Interviewer: One target residue catches the eye, a loop phenylalanine set between a proline and two glycines. It belongs to ferrous iron transport protein A from the Bacteroidota/Chlorobiota group.

The target sequence is: MTIPLQMAQTGRMYKVVTVSGTDVQAQRIRELGVVLGAELIVLRRHPFGGPLEIQLATRKIGIRLGSVHVVVEPVAENPEPLQGSVH

The starting nanobody is: QVQLQESGGGLVEAGGSLRLSCLGSGLFSRIYLSGWFRQAPGKEREFVASINAADGSTNYADSVKGRFTISRDNAKNTVYLQMSSLKPEDTAVYYCAGNDFSDRLVWGQGTQVTVSS

Predicted complex (target, then binder):
């Protein structure tokens, strides 16, 4: 199952399968480590339009995807529960 | 602001079909990623399907692949979920969702789908 990152469930581990786009924002997202095969957890979405907060390895980062298309797939098993669980 | 309104839910027998509609109002052209989620009683809301307006790409939950089809009609500001080969396990409230340029999900109010055995 693949899902757009913006629609991924919070607290669950995913692996990146696509990062589309060649513009500056797509390049910045890739430079932050959101690249094919990277594993991440969505920590939080801001309810009033803020960056998507994610856990990448040991780092927590905020990213704005805009029109950049990031598709992920669930990593099987049990992602660790995290604080902040609602959209 | 964009508002989303679902319709087309109802009671259907197993093996049957339904088409859900999600009508967008306001700045619907700013919704570039649309999708459907569902929530069964006592369960977490789960992803069903998505469609990207920019390239038309779609994604489906494994449990619905081959049975459900998402589509978008930009002229009508409407996203559809065609559901076929329905099973009792598909019983849920179905929610339309859209993601605008600010990365915020906008949600509809939901429409009940009940599949009888």
């Amino acid at each position: 199952m693949t899902i757009p990152l913006q629609m991924a469930q919070t607290g669950r581990m995913y692996k990146v399968v696509t990062v589309s786009g060649t513009d500056v924002q797509a390049q910045r997202i890739r430079e932050l480590g959101v690249v094919l095969g990277a594993e991440l957890i969505v920590l939080r979405r801001h309810p009033f339009g803020g960056p998507l907060e994610i856990q990448l390895a040991t780092r927590k980062i905020g990213i704005r995807l805009g029109s950049v298309h990031v598709v992920v797939e669930p990593v099987a098993e049990n992602p660790e529960p995290l604080q902040g669980s609602v959209h | 602001q964009v508002q989303l309104q679902e319709s087309g839910g109802g009671l259907v027998e197993a093996g049957g079909s339904l088409r859900l509609s999600c009508l967008g109002s306001g700045l619907f052209s700013r919704i570039y990623l649309s999708g459907w989620f569902r929530q069964a009683p006592g369960k977490e809301r789960e992803f069903v399907a998505s469609i990207n307006a920019a390239d038309g790409s779609t994604n489906y939950a494994d449990s619905v692949k081959g049975r459900f089809t998402i589509s978008r009609d930009n002229a009508k500001n409407t996203v559809y979920l065609q559901m076929s080969s329905l099973k009792p396990e598909d019983t849920a409230v179905y929610y339309c969702a859209g993601n605008d340029f600010s990365d915020r999900l906008v949600w509809g109010q939901g429409t009940q789908v009940t599949v009888s055995s």

How should we read what follows?

Designer: Every structure and outcome here is computed, and none is measured. Numbering is sequential along each chain, with no antibody scheme. Each candidate is compared with the template, the best design so far. Initially that is the starting nanobody, which has no reliable placement on the target.

Interviewer: What does Tyr32→Phe/Leu33→Thr/Asn52→Asp/Phe101→Leu do for the nanobody?

Designer: Computed binding stays about level, so the template stands. A pose does emerge, with Phe32 against target Arg45, Thr33 against target Gln6 and Met7, and Leu101 against target Pro47. Asp52 finds no lasting partner.

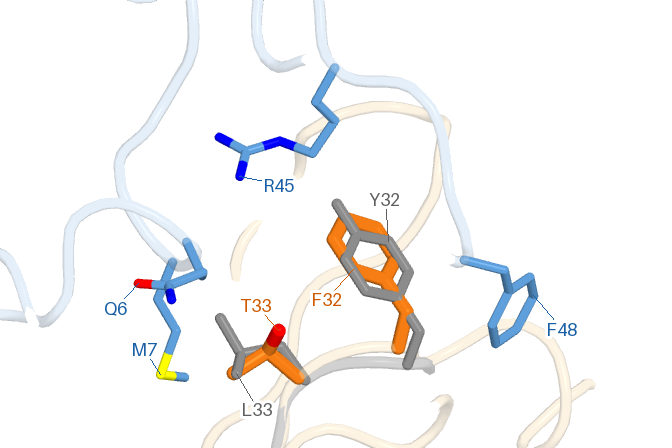
Tyr32→Phe/Leu33→Thr with target Gln6, Met7, Arg45 and Phe48, showing old side chains in gray, new ones in orange and target residues in blue. Each close-up shows one of several predicted models, with close polar atoms joined by dashes; only those that persist from model to model count as bonds in the text.

Interviewer: And Asn59→Thr, in CDR2?

Designer: Computed binding goes down. Threonine is still polar but branches near the backbone. Neither version docks convincingly, so contacts offer no explanation.

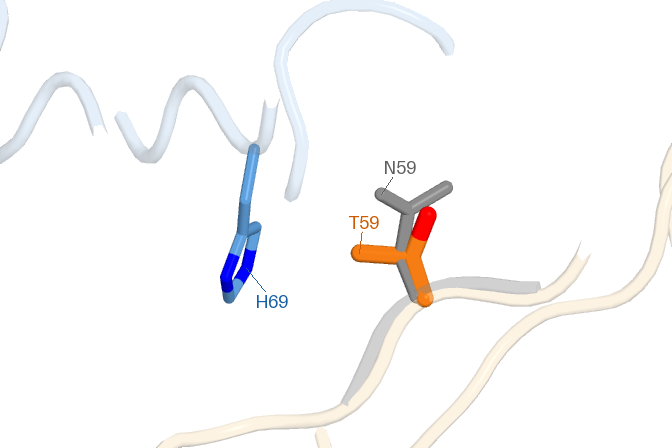
Asn59→Thr with target His69.

Interviewer: What about Tyr32→Leu/Ser102→Asn/Asp103→Asn/Leu105→Ile?

Designer: This candidate lowers computed binding. CDR1 loses an aromatic ring and CDR3 a negative charge, and the placement remains uncertain.

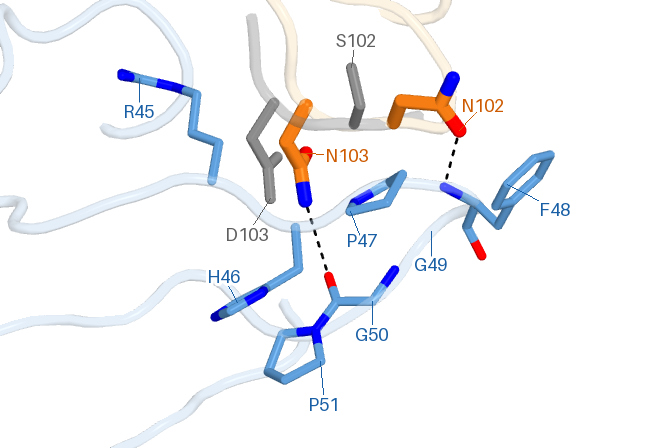
Ser102→Asn/Asp103→Asn with the target stretch from Arg45 to Pro51.

Interviewer: How does Leu33→Phe/Ser34→Gly/Asn59→Gln/Asp103→Glu fare?

Designer: Computed binding falls. Three side chains grow and one disappears, with no dependable pose to show which matters.

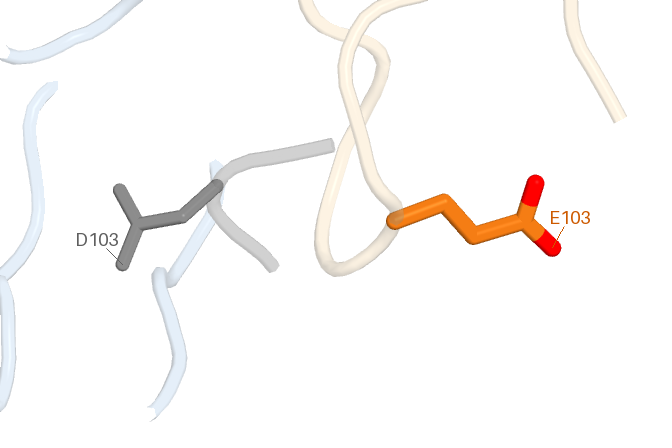
Asp103→Glu, with no target residue near enough to draw.

Interviewer: And Asp103→Gly alone?

Designer: Down goes computed binding. Glycine removes the carboxylate and may loosen CDR3, though without a settled pose that is conjecture.

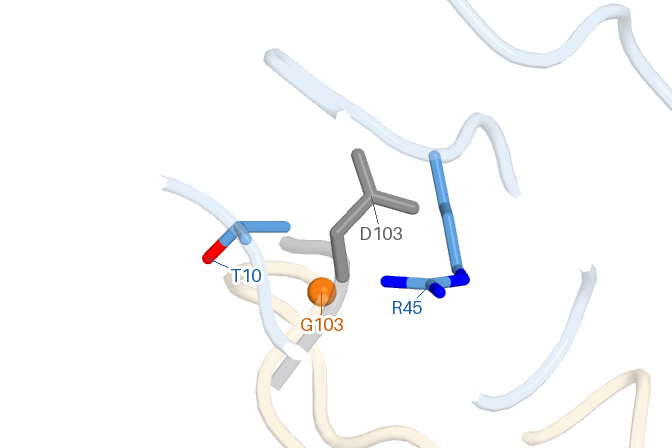
Asp103→Gly with target Thr10 and Arg45.

Interviewer: What comes of Ser57→Thr/Asn99→Glu/Asp103→Pro/Arg104→Thr?

Designer: Computed binding declines, leaving the starting nanobody as the template. The mutations rearrange CDR3's charges and add a rigid proline, but yield no credible interface to interpret.

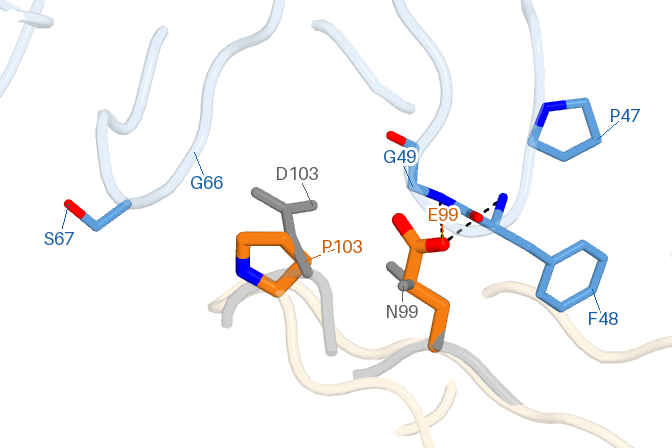
Asn99→Glu/Asp103→Pro with target Pro47, Phe48, Gly49, Gly66 and Ser67.

Interviewer: What about Asn52→Arg?

Designer: Computed binding goes up sharply, and this becomes the template. The nanobody now has a defined pose, in which Arg52 of CDR2 lies against His69, on a target strand, and hydrogen-bonds to it. Arginine's long reach and flat, hydrogen-donating tip plausibly suit that ring better than the short asparagine does.

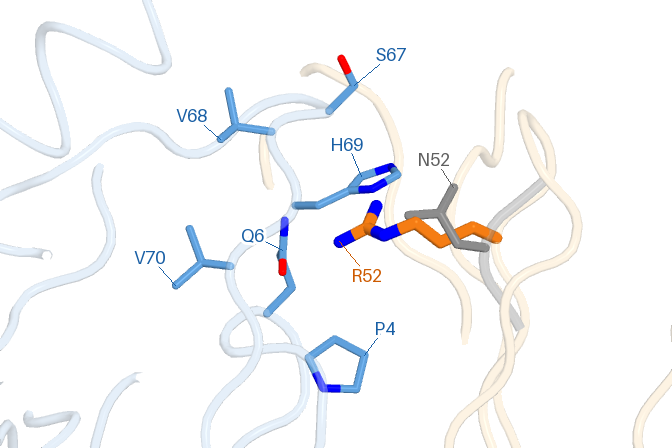
Asn52→Arg with target Pro4, Gln6, Ser67 and His69.

Interviewer: On that template, what does Leu33→Gln/Ser50→Pro/Asn59→Ser/Asp103→Glu do?

Designer: It sends computed binding far down, and the pose becomes uncertain. In the template, Leu33 rests on target Pro4, Gln6 and Met7, Ser50 meets target Pro4, and Asn59 hydrogen-bonds to target Thr2. Asp103 bonds to the backbone of target Leu65 and Gly66, a spacing that the longer glutamate may miss. Any of the four could be responsible.

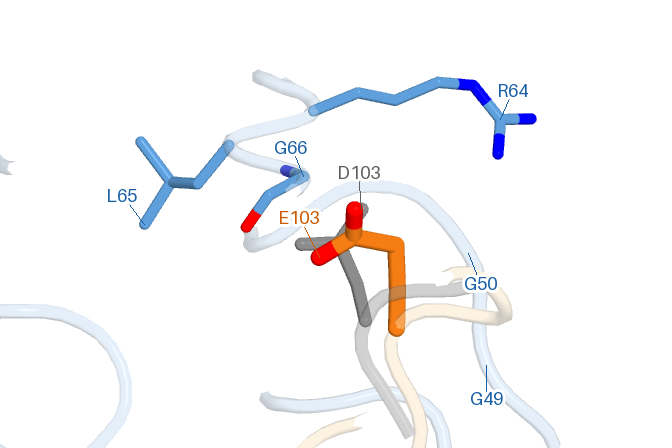
Asp103→Glu with target Gly49, Gly50, Arg64, Leu65 and Gly66.

Interviewer: And Ser34→Asn/Ser50→Arg/Asp103→His/Arg104→Leu?

Designer: Computed binding drops steeply, with no clear docking. The candidate replaces both the backbone-binding Asp103 and Arg104, which leans on target Phe48, that loop phenylalanine. Arginine may also be too bulky where Ser50 meets target Pro4. Ser34 only grazes target Met7.

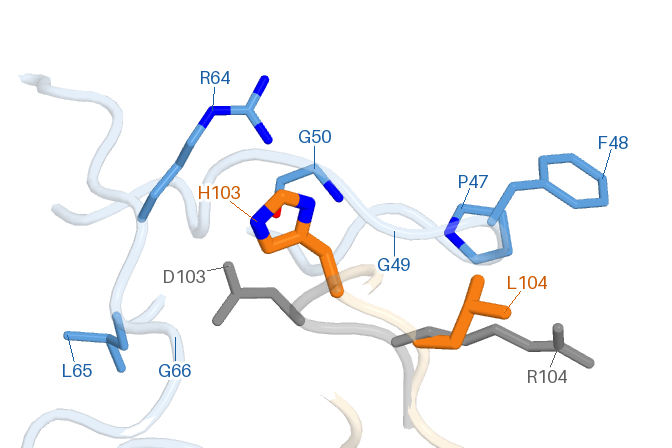
Asp103→His/Arg104→Leu with target Phe48, Arg64, Leu65 and Gly66.

Interviewer: How about Tyr32→Phe/Arg52→Tyr/Asn99→His/Phe101→Ile?

Designer: There is a large fall in computed binding, and no trustworthy pose. Phenylalanine lacks the hydroxyl with which Tyr32 probably bonds to the backbone of target Gly66, and target His69 loses its arginine partner. Asn99's contact with target Gln6 and Phe101's faint one with Gly66 are also at stake.

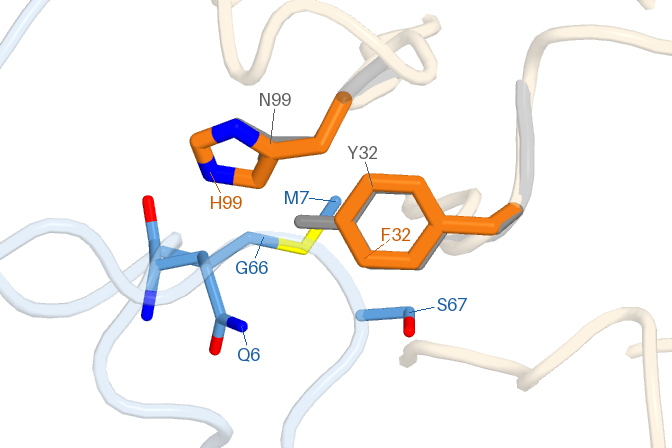
Tyr32→Phe/Asn99→His with target Gln6, Met7, Gly66 and Ser67.

Interviewer: What happens with Tyr32→Phe/Leu33→Tyr/Arg52→His/Ser102→Tyr?

Designer: Computed binding goes down a long way, and the placement is unresolved. Histidine lacks Arg52's reach. The tyrosines may crowd places where Leu33 meets target Pro4, Gln6 and Met7, and where Ser102 pairs backbone to backbone with target Gly50.

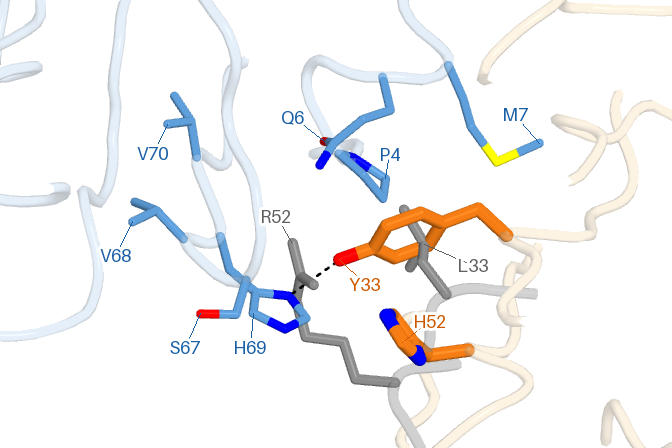
Leu33→Tyr/Arg52→His with target Pro4, Gln6, Met7, Ser67 and His69.

Interviewer: And Leu33→Glu/Asp55→Gly/Ser57→Ile/Asn99→Glu?

Designer: Computed binding sinks heavily, and the defined pose is lost. Asp55 and Ser57 have no stable target partners, so suspicion falls on the two glutamates. They could bring like charges together around target Gln6, one replacing a hydrophobic contact.

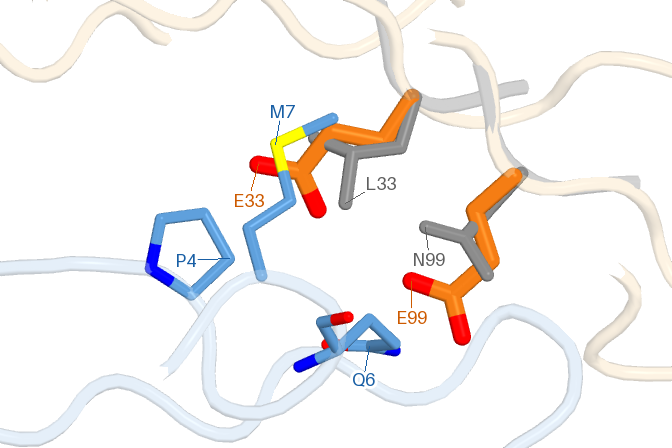
Leu33→Glu/Asn99→Glu with target Pro4, Gln6 and Met7.

Interviewer: What does Leu33→Ile do alone?

Designer: It takes computed binding down. Isoleucine keeps target Gln6 and Met7 but loses Pro4, and the pose shifts. The binder's Tyr32 leaves target Gly66 and Ser67 for Arg45, while its Phe37 picks up target Ile3. Moving one methyl branch can evidently reposition the nanobody.

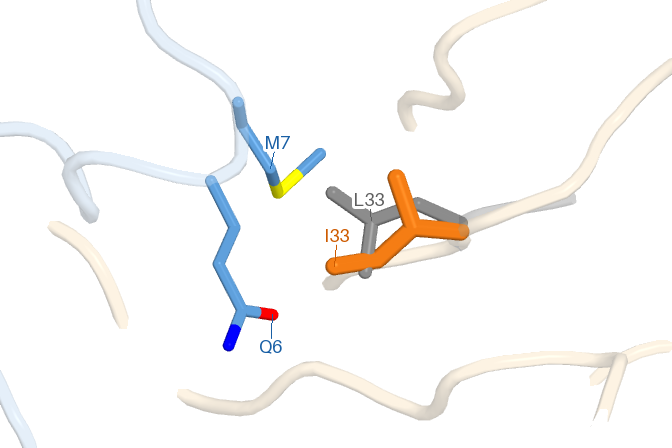
Leu33→Ile with target Gln6 and Met7.

Interviewer: How does Leu33→Glu/Ser34→Thr/Arg52→Tyr/Asp55→Gly compare?

Designer: Computed binding is far lower, without a convincing pose. The likelier causes are a charge where Leu33 packs and the removal of Arg52 from target His69, since the other two positions make little or no contact.

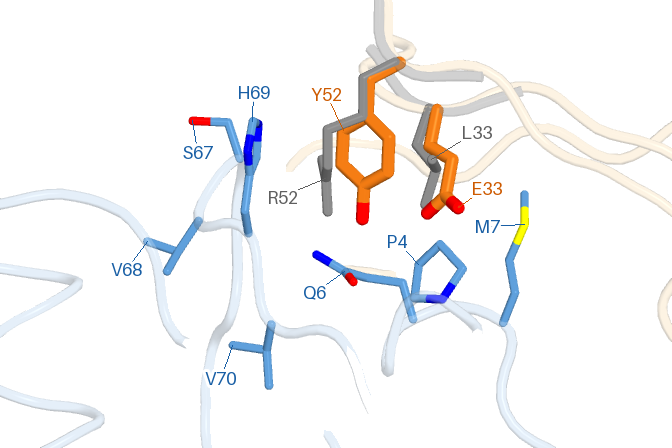
Leu33→Glu/Arg52→Tyr with target Pro4, Gln6, Met7 and His69.

Interviewer: And Tyr32→Met by itself?

Designer: Computed binding goes down sharply, and the docking becomes doubtful. Tyr32 lies against target Gly66 and Ser67 and bonds to the Gly66 backbone. Methionine offers neither ring nor hydroxyl, which may matter in this template.

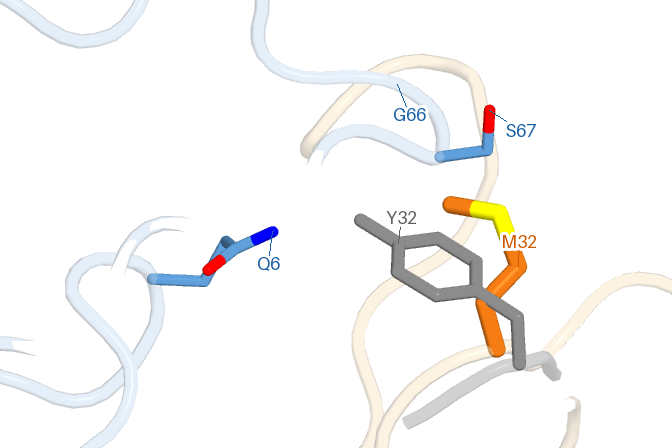
Tyr32→Met with target Gln6, Gly66 and Ser67.

Interviewer: What about Tyr32→Met/Leu33→Ile/Asn99→Ser/Ser102→Asn?

Designer: Computed binding goes up by a wide margin, making this the template. Met32 touches target Ser67 without the Gly66 bond, and Ile33 covers target Pro4, Gln6 and Met7. Ser99 keeps the contact with target Gln6, and Asn102 the backbone pairing with target Gly50.

Elsewhere, Arg52 gains a hydrogen bond to the backbone of target Ser67, Asp103 reaches target Leu52, and Leu105 meets target Met7 as the binder's Phe47 leaves it. The mutations at 32 and 33 each hurt alone, so their effect depends on context. Perhaps the smaller Ser99 lets the loops settle differently, but no candidate isolates that.

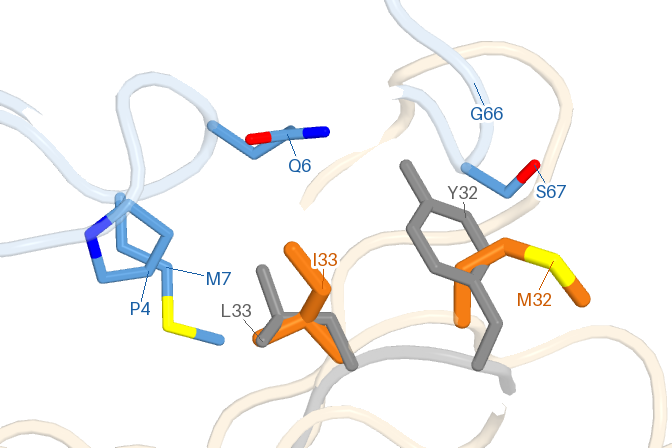
Tyr32→Met/Leu33→Ile with target Pro4, Gln6, Met7, Gly66 and Ser67.

Interviewer: And Gly35→Ser/Asn59→Phe/Ala97→Ile/Gly98→Asp?

Designer: Computed binding falls far below the template's. Asn59 hydrogen-bonds to target Thr2 and lies along Thr2, Ile3 and Pro4, whereas Phe59 meets target Val71 instead. Ile33 loses target Pro4, Glu44 its bond to target Gln9, and Arg52 its packing against target His69. New contacts from Ile33 to target His69 and Asn102 to target Gly49 apparently do not compensate. Positions 35, 97 and 98 still only brush target Met7, though their added bulk could disturb the nanobody itself.

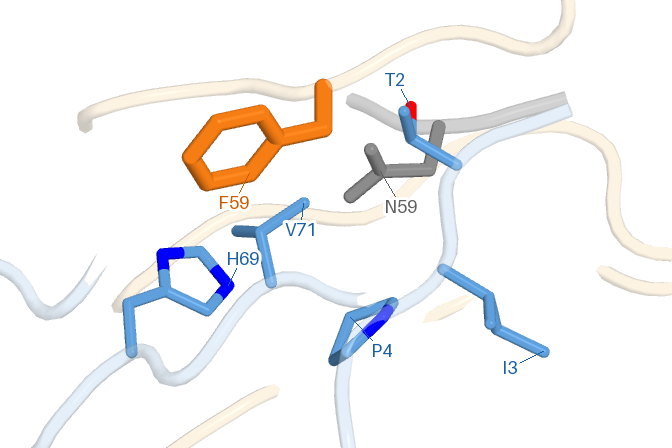
Asn59→Phe with target Thr2, Ile3, Pro4, His69 and Val71.

Interviewer: Which design comes out best overall?

Designer: The one carrying Tyr32→Met/Leu33→Ile/Asn52→Arg/Asn99→Ser/Ser102→Asn. Its computed binding is far above the start's, with moderate confidence in the predicted interface.

Its sequence is: QVQLQESGGGLVEAGGSLRLSCLGSGLFSRIMISGWFRQAPGKEREFVASIRAADGSTNYADSVKGRFTISRDNAKNTVYLQMSSLKPEDTAVYYCAGSDFNDRLVWGQGTQVTVSS

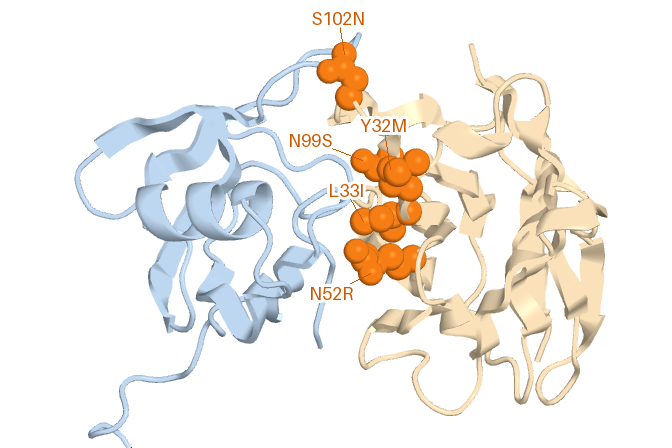
The whole final complex, with the target pale blue, the binder pale orange and side chains that differ from the start as orange spheres.

Interviewer: So what does this target want from a binder?

Designer: The predictions most clearly favor arginine at binder position 52, engaging target His69 and the Ser67 backbone. They favor an aliphatic residue at 33 over target Pro4, Gln6 and Met7, with Ile33 and Met32 succeeding only as a set with Ser99 and Asn102.

With less direct support, they favor keeping Asn59's amide at target Thr2, Asp103's short carboxylate at the backbone of target Leu65 and Gly66, and Arg104's long side chain against target Phe48. Position 102 pairs with target Gly50 through its backbone. The framework contributes too: Phe37 and Phe47 cover target Met7, Ile3 and Pro4, while Glu44 and Asp62 hydrogen-bond to target Gln9 and Met1.

The predictions disfavor replacing Arg52 or Asp103, putting charged or aromatic residues at 33, and adding bulk at 50, 59 or 99. Most of those warnings come from combined mutations, so the blame on any one position is tentative.